The site on this EthD domain-containing protein poses a problem of mixed chemistry. It is largely helical, with leucine and proline side chains set among lysine, arginine and acidic residues, so a binder must cover nonpolar surface while leaving the neighbouring charges either paired or solvated. The binder here is a nanobody, edited in successive rounds, each compared with the best design so far, called the reference. All structures and outcomes below are computed predictions, plausible but untested by experiment.

Target sequence: MVKFTILLRKRADLSHDEFVTYHKTKHAPLFISLPEVQQHVRRYVQCHSLPIALPGMPPQAYDGITELWFDNEAAMGQVFMSERYLALVRPDEAKFLDMGGCGFLVCSENPVL

Starting nanobody: EVQLVESGGGLVQAGGSLRLSCAASGFTSDILYIDWYRQAPGKQRVVVASITDDGNTYYSNSVKGRFTISRDNAKNTVYLQMNSLKPEDTAVYYCAAHVAGSRSGDYPEYWGQGTQVTVSS

Numbering runs sequentially along each chain and follows no antibody scheme. In the starting model, CDR1 of the binder rests L32 on target P29, while its Y33 lies against target L30, S33 and L34 and hydrogen-bonds to the S33 backbone. In CDR2, T52 meets target L88, N56 meets target P91, and Y58 spans target E83, R84 and L88. Binder D54 forms a salt bridge with target K95, though it also sits near the like-charged target D92. From CDR3, H98 contacts target S33.

Round 1 changes N to S at position 56 in CDR2, where the asparagine rests on target P91. Carrying this edit, the binder is predicted to attach with about equal firmness, and the reference stands. The serine only grazes target A87 and L88; elsewhere, binder Y107 gains contact with target P29 and binder H98 leaves target S33. The P91 contact appears dispensable, or offset by these shifts.

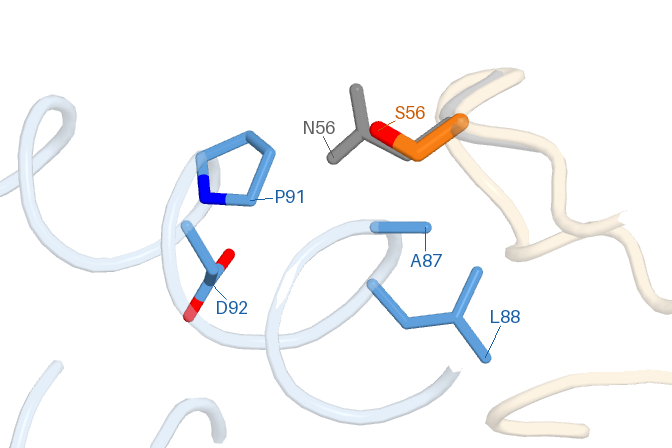
N to S at position 56, with the old side chain in gray, the new one in orange, and target A87, L88, P91 and D92 in blue. These views use one predicted model apiece and draw its polar contacts as dashes; the text follows the consensus of the predictions, so the two can differ.

Round 2 changes T to I at position 52, the CDR2 residue that lies against target L88. Incorporating it is predicted to reduce affinity sharply, so threonine stays. The model finds no reliable placement for this variant. Isoleucine would seem a natural partner for a leucine, but it is larger than threonine and may not fit.

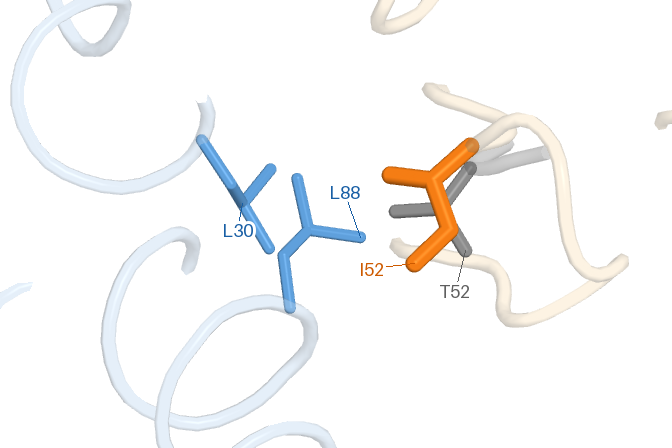
T to I at position 52, with target L30 and L88.

Round 3 changes S to A at position 50 in CDR2, where the serine lightly brushes target R84 and L88. As a result, much of the computed affinity is lost, and the edit is dropped. The bound arrangement becomes uncertain. Such light contacts do not explain so large an effect, although the hydroxyl may support the binder's own local structure.

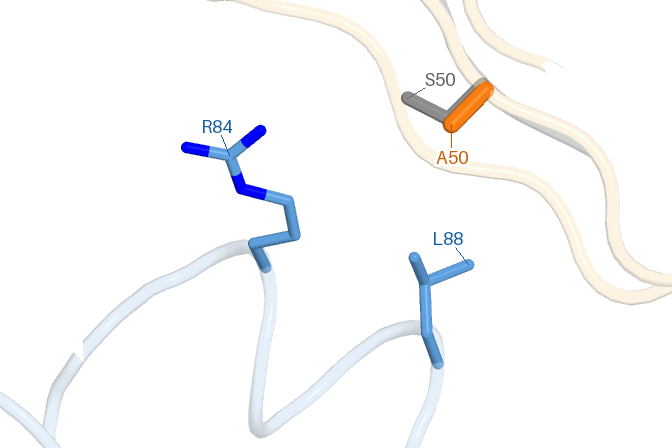
S to A at position 50, with target R84 and L88.

Round 4 returns to the threonine beside target L88, changing T to L at position 52. Carrying leucine, the binder is expected to attach far less firmly, and the reference is unchanged. No dependable pose emerges. Leucine branches farther from the backbone than isoleucine, so their shared result points to size more than branching.

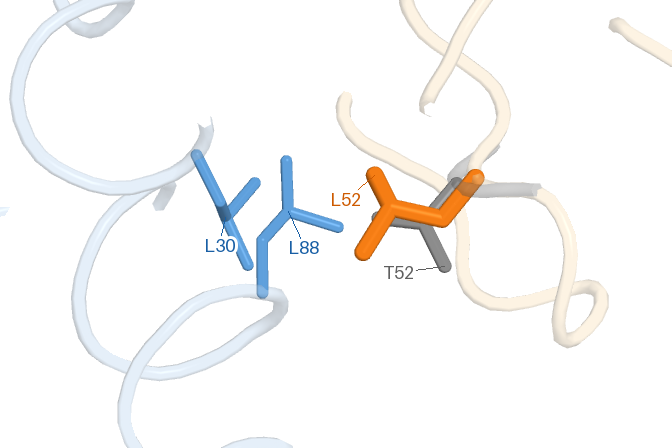
T to L at position 52, with target L30 and L88.

Round 5 changes D to W at position 53, a CDR2 residue with no lasting target contact. Incorporating tryptophan leaves predicted affinity essentially unaltered, and the edit is not carried forward. The ring just reaches target Y22. This position probably lies at the rim, where a large group is accommodated but buries little surface.

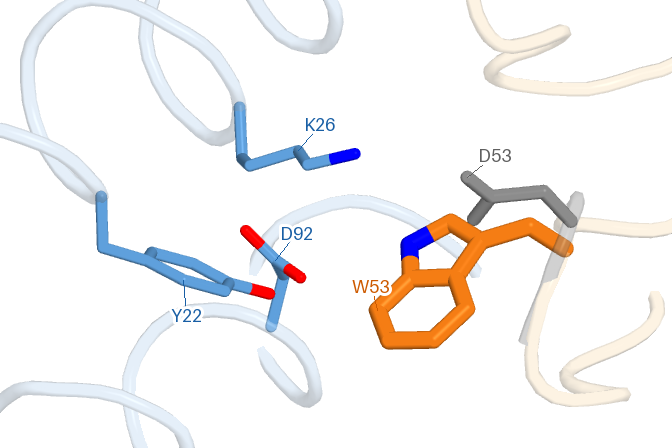
D to W at position 53, with target Y22, K26 and D92.

Round 6 changes Y to W at position 33 in CDR1. The tyrosine contacts target L30, S33 and L34 and hydrogen-bonds to the S33 backbone. As a result of the edit, modelled affinity is lost, and tyrosine is retained. The new contacts cannot be assigned with confidence. Tryptophan is wider and lacks the hydroxyl, so it may be unable to reproduce both the fit and the hydrogen bond.

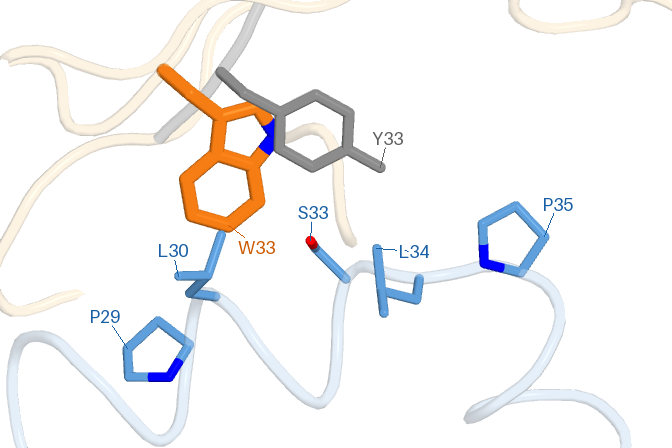
Y to W at position 33, with target P29, L30, S33, L34 and P35.

Round 7 changes T to W at position 52, again replacing the threonine that meets target L88. Carrying tryptophan, the binder is predicted to hold far less firmly, and the edit is discarded. The model settles on no clear complex. With isoleucine, leucine and tryptophan all faring alike, crowding is the simplest interpretation.

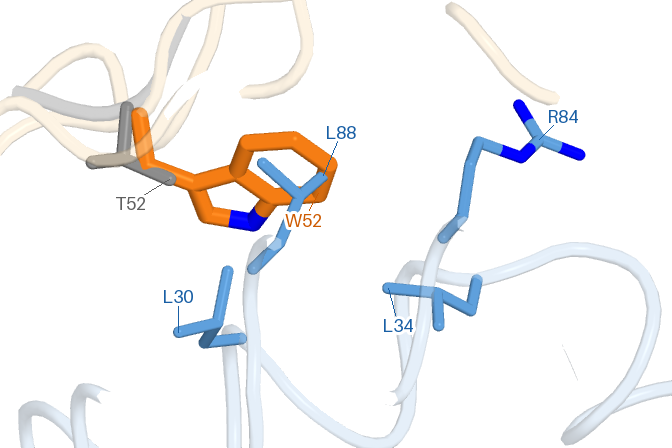
T to W at position 52, with the variant laid onto the earlier design's pose beside target L30, L34, R84 and L88.

Round 8 changes A to P at position 100 in CDR3, where alanine makes no consistent contact with the target. Incorporating proline is predicted to boost affinity, and this design becomes the reference. The proline also lacks a steady partner, and binder H98 loses its contact with target S33, so contacts do not account for the gain. Proline restricts backbone rotation and may favor a loop shape suited to binding.

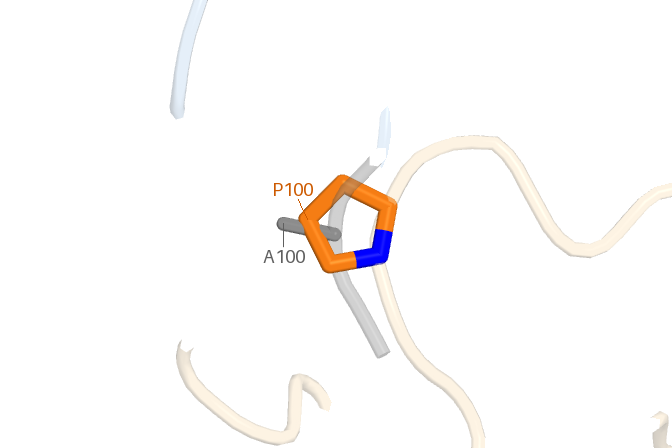
A to P at position 100, with no target residue close enough to be drawn.

Round 9 changes L to F at position 32 in CDR1, where leucine sits on target P29. As a result, predicted affinity falls, and leucine remains. The phenylalanine keeps no stable contact with the target. Hydrophobic character alone seems insufficient here, and a flat, rigid ring may match this surface less well than a branched aliphatic chain.

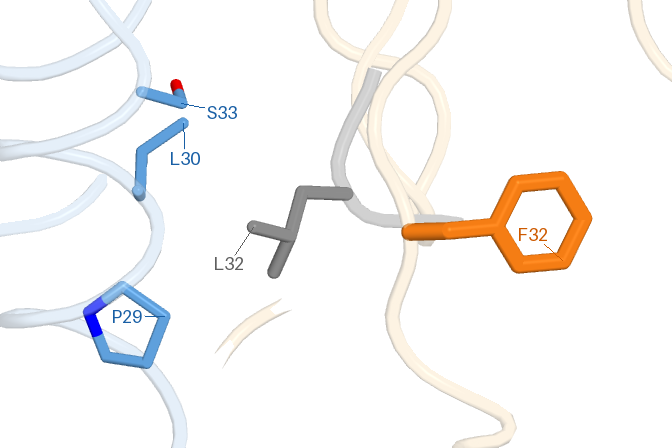
L to F at position 32, with target P29, L30 and S33.

Round 10 changes D to E at position 106, a CDR3 residue without a persistent target contact. Carrying glutamate, the binder is predicted to attach far more firmly, and the edit joins P100 in the reference. The glutamate itself only skims target I32. Elsewhere, however, binder L32 gains contact with target L30, binder Y33 with target L88, and binder P100 with target P29. The charge is unchanged, so the extra methylene may act indirectly, letting the loops settle closer to the target.

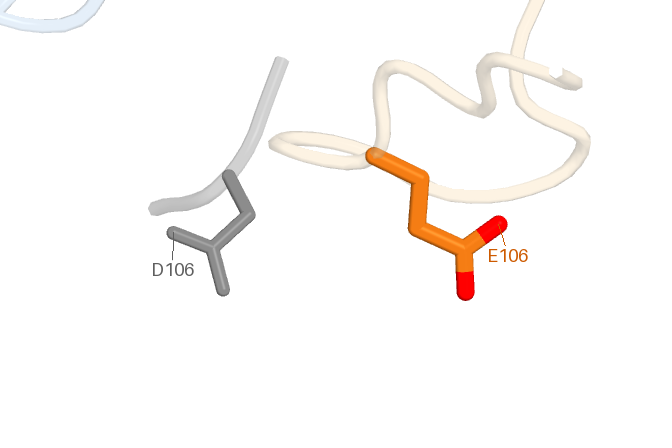
D to E at position 106, with the old binder laid onto the new pose and no target residue near enough to be drawn.

Round 11 changes T to A at position 52, where threonine still lies against target L88. Incorporating alanine is expected to boost affinity, and it enters the reference alongside P100 and E106. Alanine touches L88 only faintly, while binder D54 now packs against target K95, its salt-bridge partner. Binder S50 loses its packing with target L88, as does binder Y58 with target A87 and L88. A smaller residue may let CDR2 seat more comfortably, which agrees with the results for all three larger ones.

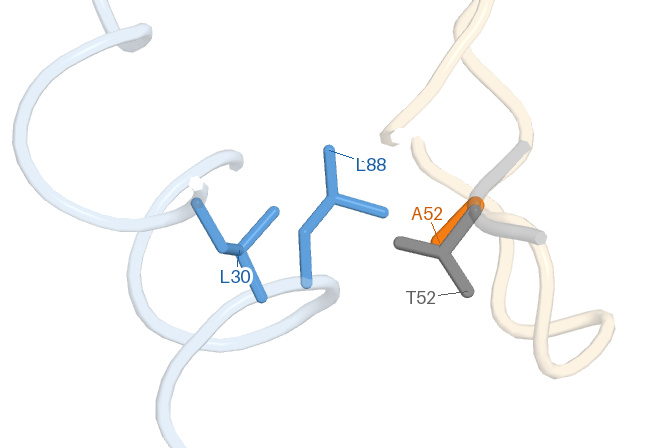
T to A at position 52, with target L30 and L88.

Round 12 changes L to H at position 32, whose leucine now covers target P29 and L30. As a result, a large part of the modelled affinity is lost, and the reference is kept. The variant cannot be placed reliably on the target. A polar imidazole probably pays to shed water against these nonpolar side chains and recovers little in return.

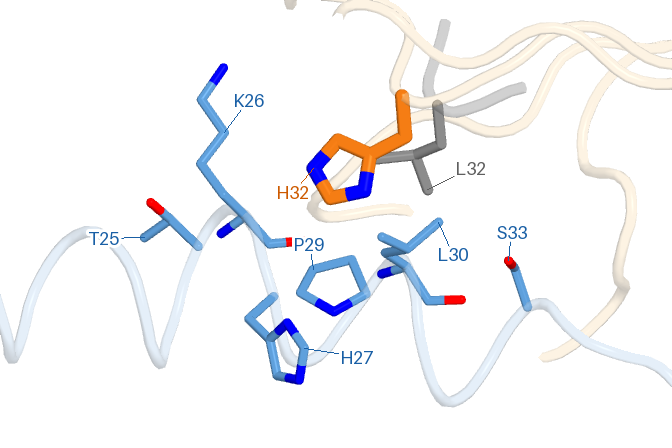
L to H at position 32, with target T25, K26, H27, P29, L30 and S33.

Round 13 changes Y to L at position 58 in CDR2, where tyrosine lies along target E83 and R84. Carrying leucine, the binder is predicted to attach much less firmly, so tyrosine stays. No trustworthy pose remains to inspect. An aromatic face with a polar tip plausibly suits these long charged side chains, especially arginine, in a way that a shorter aliphatic group cannot.

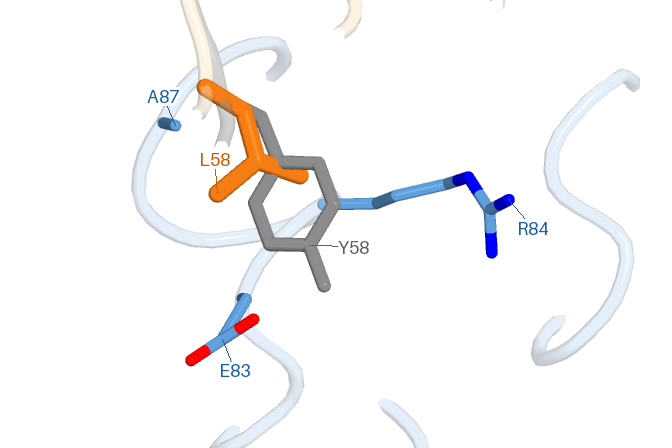
Y to L at position 58, with target E83, R84 and A87.

Round 14 changes L to T at position 32, replacing the leucine over target P29 and L30. Incorporating threonine greatly reduces computed affinity, and the edit is set aside. Threonine keeps the P29 contact and hydrogen-bonds to target S33, but no longer covers L30. Binder Y33 shifts its hydrogen bond from the backbone of target S33 to that of L30, and binder Y58 regains target A87 and L88. Meanwhile, binder D30 loses its salt bridge with target K26, and binder Y107 leaves target I32. The new interactions apparently cannot repay what this rearrangement costs.

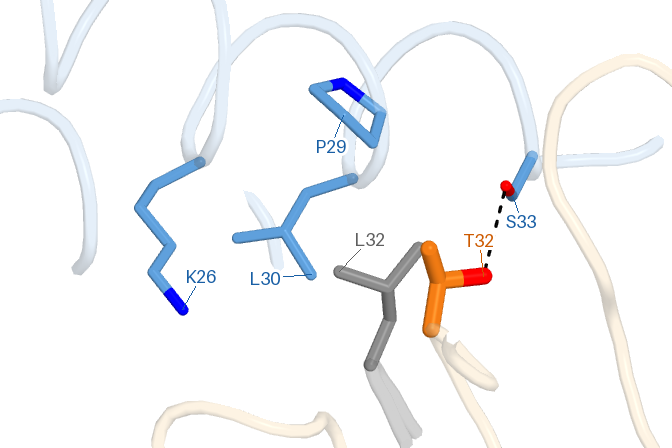
L to T at position 32, with target K26, P29, L30 and S33.

Round 15 changes P to A at position 100, restoring the starting residue where proline now rests on target P29. As a result, predicted affinity drops steeply, and proline is retained. Alanine has no steady target contact, although binder Y107 picks up target S33. Proline may therefore contribute through direct packing as well as loop shape.

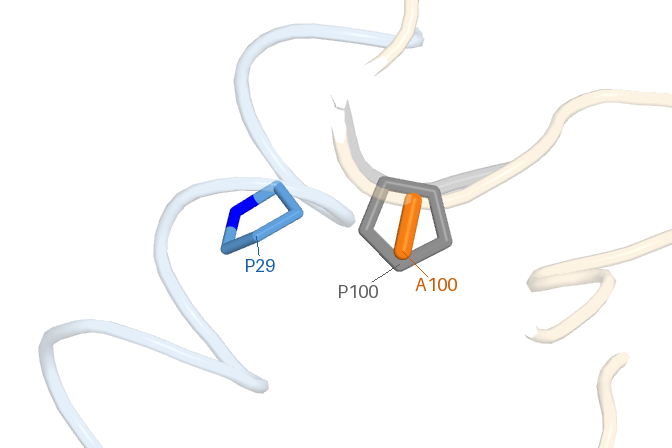
P to A at position 100, with target P29.

Round 16 changes E to L at position 106, where glutamate grazes target I32. Carrying leucine, the binder is expected to attach far less firmly, and the reference holds. The model gives no convincing bound arrangement, and the slight contact with I32 does not explain the loss. Taken with the aspartate comparison, the result suggests that both reach and a charged or polar tip matter.

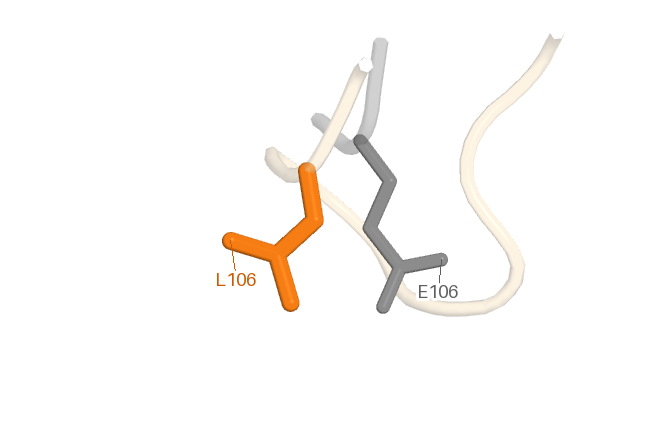
E to L at position 106, with no target residue close enough to be drawn.

The best design overall is the one from round 11, which combines A to P at position 100, D to E at position 106 and T to A at position 52. Its interface is modelled with confidence, and it is predicted to bind far better than the starting nanobody.

Final nanobody: EVQLVESGGGLVQAGGSLRLSCAASGFTSDILYIDWYRQAPGKQRVVVASIADDGNTYYSNSVKGRFTISRDNAKNTVYLQMNSLKPEDTAVYYCAAHVPGSRSGEYPEYWGQGTQVTVSS

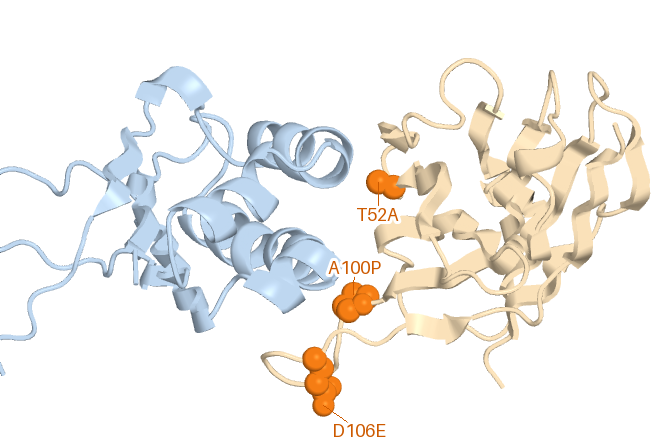
The whole final complex, with the target in pale blue, the binder in pale orange, and side chains that differ from the start as orange spheres.

For this target, the predictions favor a binder that covers the nonpolar surface with closely matched side chains. Binder position 32 prefers leucine over target P29 and L30. Position 33 prefers tyrosine, which spans target L30, S33, L34 and L88 and hydrogen-bonds to the S33 backbone, and position 58 prefers tyrosine along target E83 and R84. Around them, binder D30, D35 and D54 pair with target K26, R84 and K95 respectively, and binder Y107 lies on target I32 and Q38, although no edit tests these four positions directly.

The predictions also favor residues whose direct contacts are modest: a small alanine at binder position 52, serine at 50, proline at 100 and glutamate at 106. Positions 53 and 56 each tolerate the one alternative tried. The changes to avoid are added bulk at 52, aromatic or polar replacements at 32, a larger ring at 33, loss of the hydroxyl at 50, and leucine at 58 or 106.